# Substitutions in a minibinder against a TraR/DksA family regulator

The target is a TraR/DksA family transcriptional regulator from Actinomycetes.

Target sequence: MTTLSPAPTTASPDRAPSRVLLETQRADCARQRELALAETATSMPDPVTVNRAASLLRTIGEIDAALERIAAGTYGTCVHCGSAVPAERLEFRPFAAACVSCQQTR

Starting binder sequence: DIYEVINQIRSAIKRLKKKGLSPETFEGKVKYMFKDLREEYNDPEIKEVLRKLEPEVLEKIRQ

The predicted pose of the binder on its target:
């Protein structure tokens, strides 16, 4: 009895709605990035289009990291201080990795 | 960067509209979002975009 404790992550909240939302946002970002890359394939790509493709890639990376947090059972916990990320923050920014206080200090 | 911020706002507004919120509740959530974004970003260009967009979004909600 004292030799084993179940991991608390087995009681994690159901994150299927957040996962679906993140996957939808990822697909949209990927589509937008494909369009931007197609524009850079012209004989005269402009820096605004190149920067947009790079920005979208960064956003895709943040979404993938949030999906990994869902799989690990850590979604909704600030990666820097361990405090709960407010549900209101996650409602509009589902890939948020940090509470606003930790984001501000960076 | 400005594109990431605009996409976040657009996506969030779209999701909030689907919830069928009262105008007062919807407006409150939008104000929270803009406050959170202003606190997150130190870039003055992004802050100016947020300052201009907030009243436009709130006005559209009140329609």
């Amino acid at each position: 009895m004292t030799t084993l404790s179940p991991a608390p992550t087995t009681a994690s909240p159901d994150r299927a709605p957040s996962r679906v939302l993140l996957e939808t946002q990822r697909a949209d970002c990927a589509r937008q990035r494909e369009l931007a890359l197609a524009e850079t394939a012209t004989s005269m790509p402009d820096p605004v289009t190149v920067n947009r493709a790079a920005s979208l890639l960064r956003t895709i990376g943040e979404i993938d990291a949030a999906l990994e947090r869902i799989a690990a059972g850590t979604y909704g916990t600030c990666v820097h201080c361990g405090s709960a990320v407010p549900a209101e923050r996650l409602e509009f920014r589902p890939f948020a990795a940090a509470c606003v206080s930790c984001q501000q200090t960076r | 960067d400005i594109y990431e911020v605009i996409n976040q706002i657009r996506s969030a507004i779209k999701r909030l509209k689907k919830k069928g919120l009262s105008p007062e509740t919807f407006e409150g959530k939008v104000k929270y979002m803009f406050k959170d974004l202003r606190e997150e970003y130190n870039d003055p260009e992004i802050k100016e975009v947020l300052r201009k967009l907030e009243p436009e979004v709130l006005e559209k909600i009140r329609q």

All structures and outcomes here are computed predictions, and none has been measured.

## Trial 1: M33R and E40D

In binder helix 2, Met33 rests on target Phe92, while Glu40 forms salt bridges with target Arg89 and Arg93. Carrying M33R and E40D, the binder is predicted to bind far more weakly than the starting design, which remains the baseline. No reliable pose emerges. A charge may be unwelcome beside the aromatic ring, or aspartate too short for the arginines.

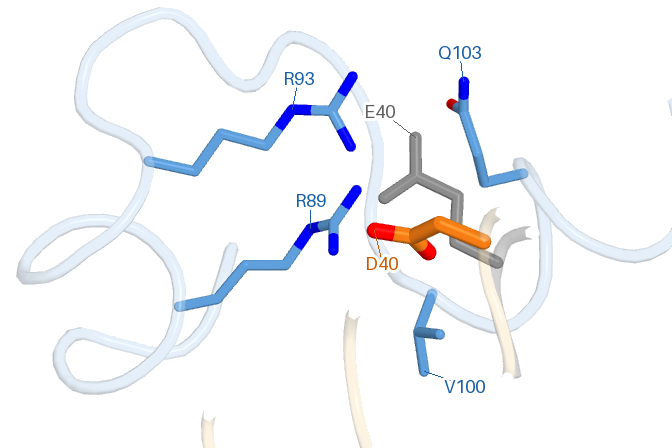
E40D overlaid on the earlier pose, with the old side chain gray, the new one orange, and target Arg89 and Arg93 blue. These views use one predicted model apiece and draw its polar contacts as dashes; only those that persist from model to model count as bonds in the text.

## Trial 2: K19E and L37I

Binder Lys19 (helix 1) pairs with target Glu91, and binder Leu37 (helix 2) touches target Phe92. Predicted affinity diminishes, so the baseline stays. The variant's placement is uncertain, but like charges may repel at position 19, and isoleucine may fit the ring less well.

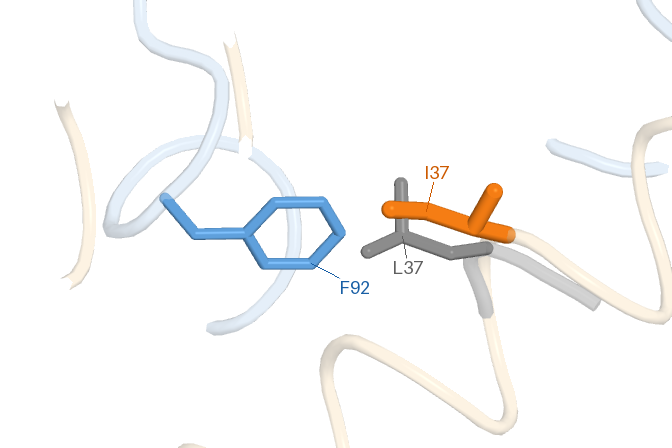
L37I beside target Phe92.

## Trial 3: Y3W and N7H

In binder helix 1, Tyr3 lies against target Arg52, and Asn7 grazes target Gln32. The pair is expected to leave the binder holding more tightly, and it enters the baseline. Binder Trp3 keeps the arginine contact, while His7 brushes target Gln32 and Leu56. The larger side chains may cover more surface, though neither is tested alone.

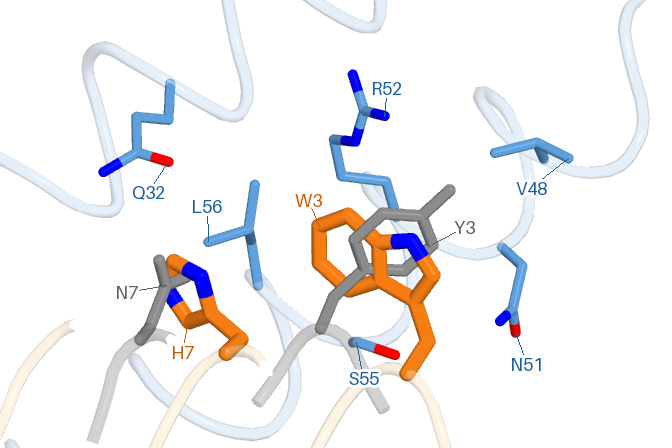
Y3W and N7H near target Gln32, Arg52 and Leu56.

## Trial 4: K19E and E40L

Binder Lys19 pairs with target Glu91, and binder Glu40 with target Arg89 and Arg93. Modelled binding deteriorates sharply, and both substitutions are dropped. No dependable complex is found, plausibly because acid now faces acid and leucine cannot balance the arginines.

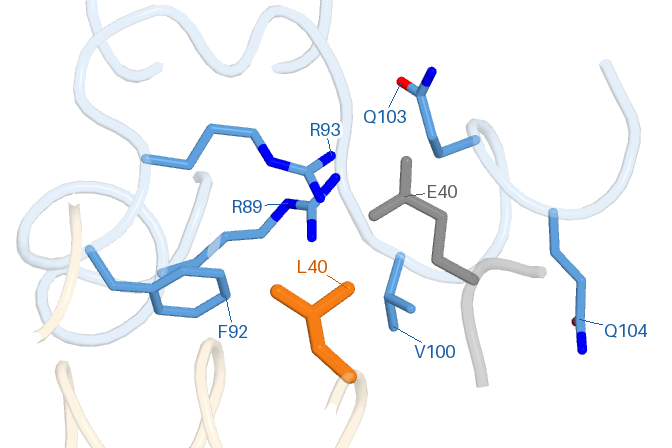
E40L overlaid on the earlier pose, near target Arg89 and Arg93.

## Trial 5: Q8N and D36N

Binder Gln8 (helix 1) hydrogen-bonds to target Arg93 and touches Phe95. Binder Asp36 (helix 2) forms a salt bridge with target Arg89 and lies against Phe92. The substitutions make predicted binding much stronger and are carried forward. Binder Asn8 only skims target Thr59 and Phe95, while binder Asn36 hydrogen-bonds to target Arg89 and contacts Phe92 and Val100. A neutral amide may suit this partly nonpolar patch better than a charge.

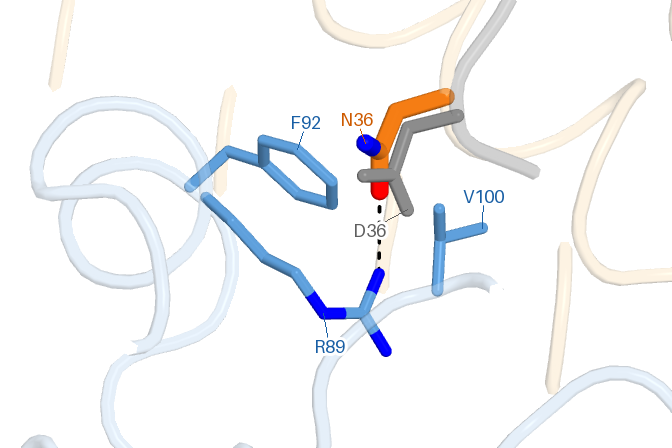
D36N with target Arg89, Phe92 and Val100.

## Trial 6: Y32F and M33F

Binder Tyr32 (helix 2) covers target Glu88, Arg89 and Phe92, whose ring also meets binder Met33. Computed binding worsens greatly, and the baseline stands. Without a trustworthy pose, the lost hydroxyl and crowding at position 33 are both possible causes.

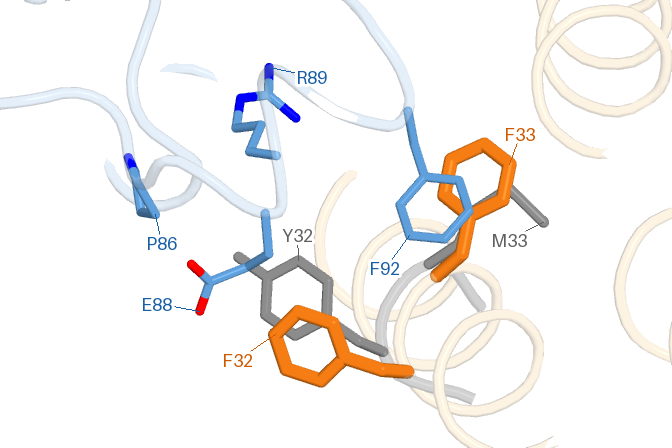
Y32F and M33F near target Glu88, Arg89 and Phe92.

## Trial 7: Y32Q and E40W

Binder Tyr32 and Glu40 both meet target Arg89, through packing and charge respectively. Carrying Y32Q and E40W, the binder forms a much weaker predicted interaction and is set aside. Its position is unresolved, perhaps because aromatic packing and salt bridges are removed together.

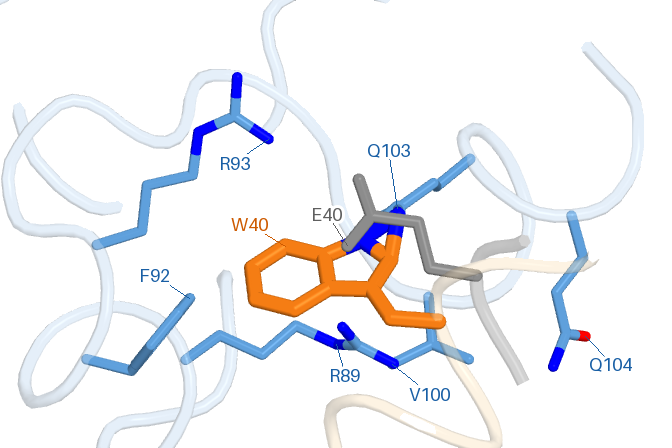
E40W near target Arg89, Arg93 and Gln103.

## Trial 8: M33H and E40L

Binder Met33 touches target Phe92, and binder Glu40 engages target Arg89 and Arg93. Predicted affinity falls steeply, leaving the baseline unchanged. No convincing pose results. A polar group facing the ring and a nonpolar one facing the charges may both be mismatches.

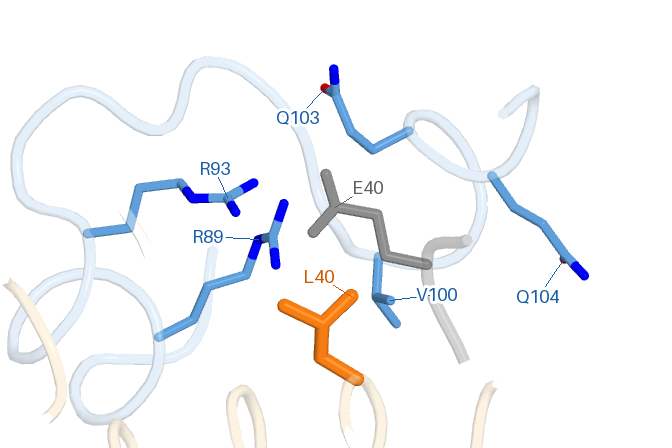
E40L overlaid on the earlier pose, near target Arg89, Arg93 and Gln103.

## Trial 9: D1N and K29L

At the binder's N-terminus, Asp1 hydrogen-bonds to target Ser55 and pairs with Arg58. Binder Lys29 (helix 2) pairs with target Glu91. The variant is expected to bind far less tightly and is discarded. It cannot be placed reliably, possibly because both charge pairings are removed.

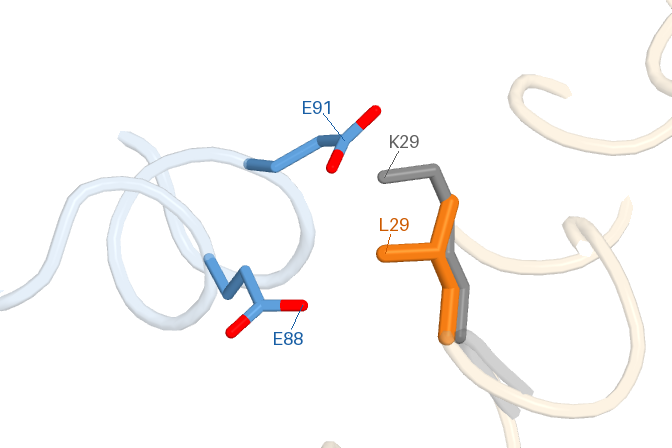
K29L overlaid on the earlier pose, near target Glu88 and Glu91.

## Trial 10: A12F and K19H

In binder helix 1, Ala12 sits against target Phe92, and Lys19 pairs with target Glu91. Modelled binding deteriorates greatly, so neither substitution is kept. Binder Phe12 touches target Glu91 and Phe92, but binder His19 makes no lasting contact. Farther off, binder Glu4 loses its salt bridge to target Arg58, suggesting that the added bulk shifts the helix.

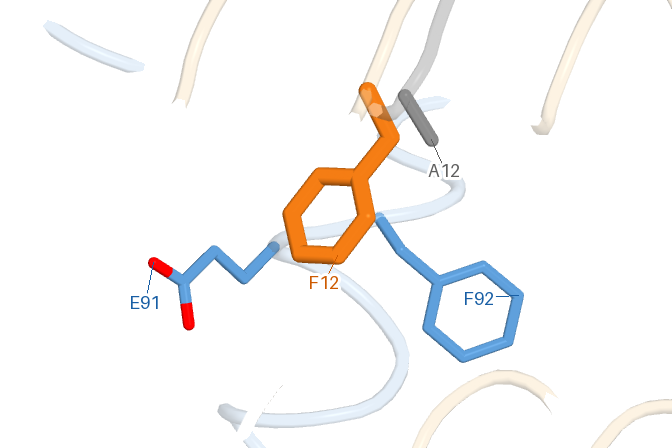
A12F beside target Glu91 and Phe92.

## Trial 11: W3Q and Y32H

Binder Trp3 spans target Arg52, Ser55 and Leu56, while binder Tyr32 covers target Glu88, Arg89 and Phe92. The substitutions make predicted binding far weaker and are dropped. The pose is uncertain, but smaller, more polar side chains may cover both patches poorly.

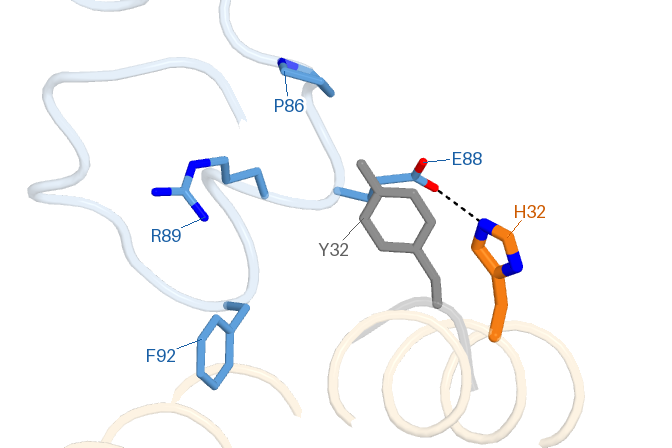
Y32H near target Glu88, Arg89 and Phe92.

## Trial 12: K29N and N36Y

Binder Lys29 pairs with target Glu91, and binder Asn36 hydrogen-bonds to target Arg89. Computed binding worsens sharply, and the baseline stays. No credible arrangement appears. Position 29 loses its charge, and tyrosine may be too large at position 36.

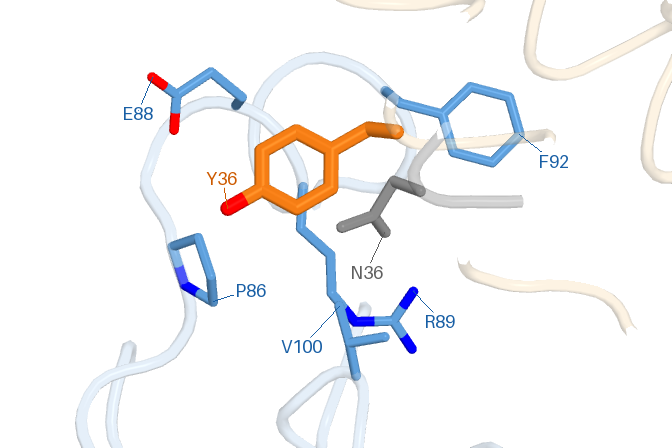
N36Y near target Arg89, Phe92 and Val100.

## Trial 13: Y32W and N42E

Binder Tyr32 rests on target Glu88, Arg89 and Phe92, and Asn42, in a binder loop, hydrogen-bonds to target Gln104. Carrying Y32W and N42E, the binder has a weaker predicted interaction and is not retained. Binder Trp32 additionally reaches target Pro86, but binder Glu42 has no stable partner. The lost hydrogen bond may outweigh the extra packing.

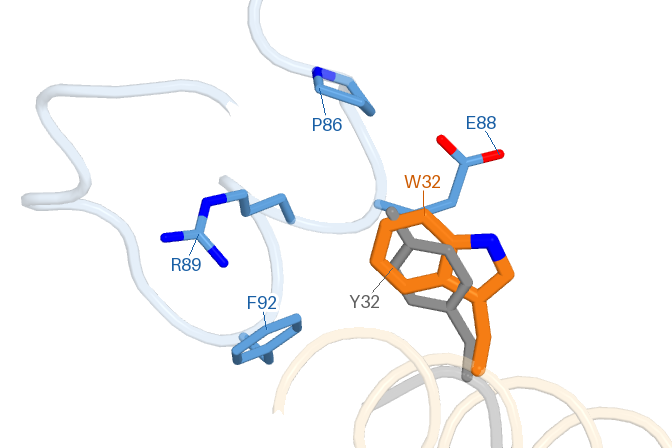
Y32W with target Pro86, Glu88, Arg89 and Phe92.

## Trial 14: E4L and E39V

Binder Glu4 (helix 1) pairs with target Arg58, close to the like-charged Glu62. Binder Glu39 (helix 2) grazes target Val100 and Gln104. Predicted affinity drops far below the baseline, which stays. Binder Leu4 touches target Ser55 and Leu56, and binder Val39 meets target Val100, Gln103 and Gln104. However, target Arg58 loses its salt bridges to binder positions 1 and 4, a cost the new contacts may not repay.

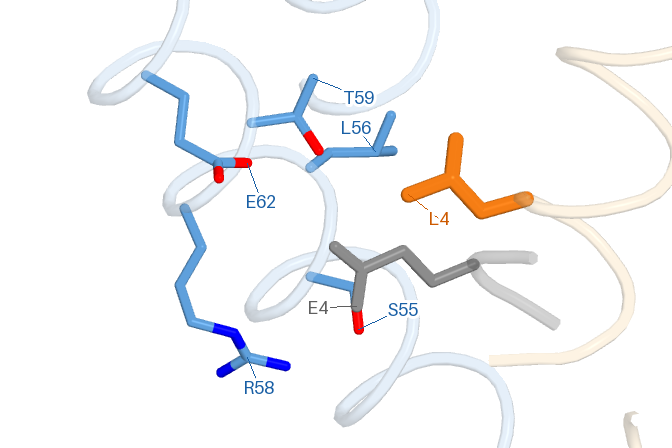
E4L near target Ser55, Leu56, Arg58 and Glu62.

## Trial 15: M33V and N42E

Binder Met33 contacts target Phe92, and binder Asn42 bonds to target Gln104. The pair is expected to leave binding much looser and is discarded. Binder Val33 still meets the ring, but Glu42 disengages, and binder Arg15 and Tyr32 lose contact with target Pro94 and Arg89, respectively. The missing loop bond or the shorter, branched valine may alter how the binder sits.

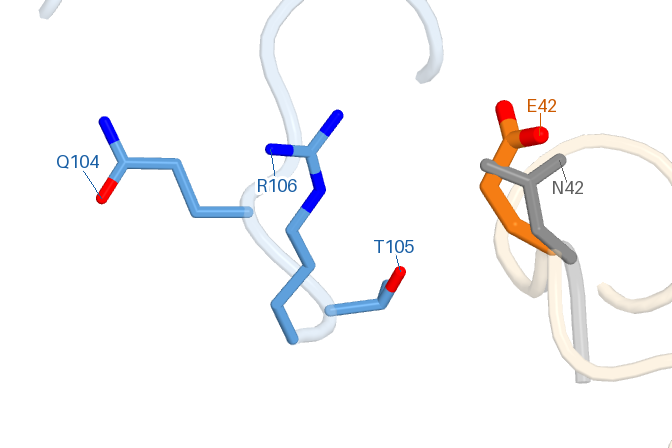
N42E near target Gln104, Thr105 and Arg106.

## Trial 16: R15N and K19M

Binder Arg15 (helix 1) touches target Leu21 and Pro94 and hydrogen-bonds to the target backbone at Glu91 and Phe92. Binder Lys19 pairs with target Glu91. Modelled binding improves, giving a new baseline. Binder Asn15 keeps target Leu21 and the Phe92 backbone bond, and adds a hydrogen bond to target Gln25. Binder Met19 still lies against target Glu91. Binder Ser11 and Leu16 gain contacts with target Gln25 and Phe92, respectively, suggesting a closer fit.

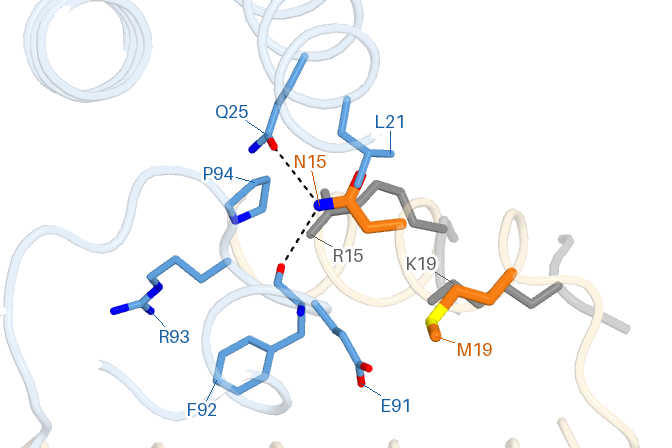
R15N and K19M with target Leu21, Gln25, Glu91 and Phe92.

## Trial 17: T25E and N36D

Binder Thr25 (helix 2) has no persistent target contact, while binder Asn36 hydrogen-bonds to target Arg89. The substitutions make predicted binding weaker and are dropped. Binder Glu25 remains unengaged. Binder Asp36 restores the salt bridge to target Arg89, but binder Leu37 leaves target Phe92, so the charge may come at the expense of packing.

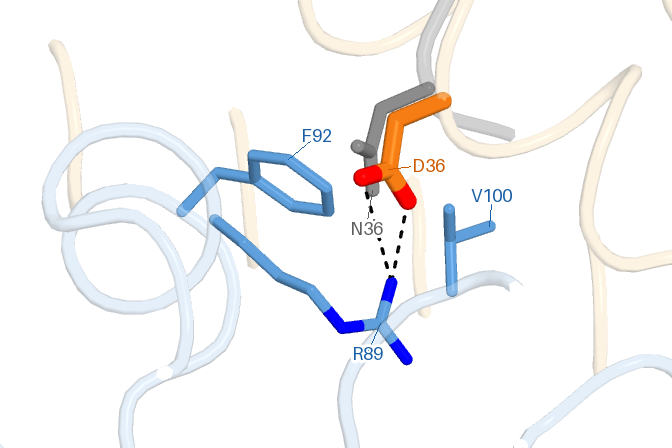
N36D with target Arg89, Phe92 and Val100.

## Trial 18: V30M and N36D

Binder Val30 (helix 2) has no regular target partner, and binder Asn36 meets target Arg89 and Phe92. Computed binding worsens, and the baseline stands. Binder Met30 gains no contact. Target Arg89 pairs with binder Asp36 instead of Glu40, and binder Leu37 again loses target Phe92. The repeated pattern points toward aspartate as the cause, although it is never tested alone.

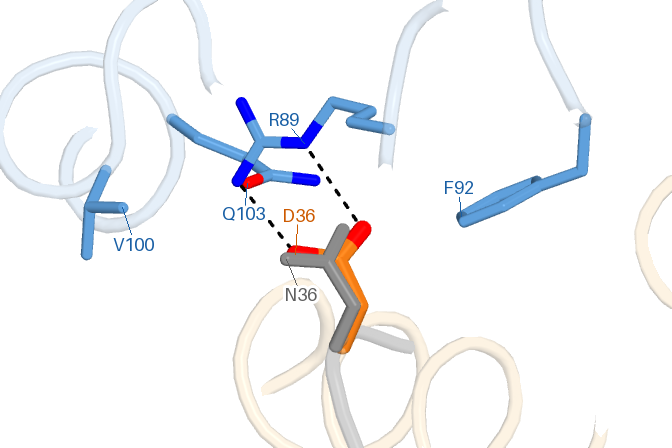
N36D near target Arg89, Phe92, Val100 and Gln103.

## The final design and what the target favors

The best design comes from trial 16 and carries Y3W, N7H, Q8N, R15N, K19M and D36N. It is predicted to bind far more strongly than the start.

Final binder sequence: DIWEVIHNIRSAIKNLKKMGLSPETFEGKVKYMFKNLREEYNDPEIKEVLRKLEPEVLEKIRQ

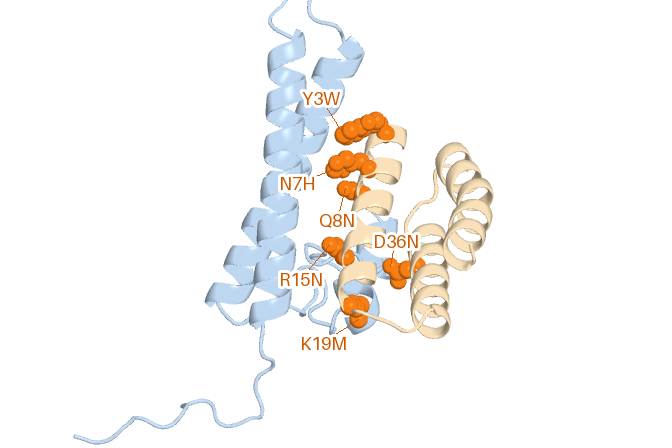
The final complex, with the target pale blue, the binder pale orange and the substituted side chains as orange spheres.

Because substitutions come in pairs, preferences at single positions are inferences. The predictions favor surrounding target Phe92 with binder Ala12, Leu16, Tyr32, Met33 and Leu37, with a neutral amide alongside at position 36. Around this core they favor complementary charges: binder Glu40 for target Arg89 and Arg93, binder Lys29 for target Glu91, and binder Glu4 for target Arg58. Elsewhere on the binder, they favor a broad aromatic at position 3 and hydrogen bonding from His7, Asn15 and Asn42. Position 19 can give up its charge for methionine.

On the binder, the predictions disfavor bulky rings at positions 12 and 36, acids at 19, 36 and 42, replacing Tyr32, Met33 or Glu40, and trading the salt bridges at 4 and 29 for uncharged side chains.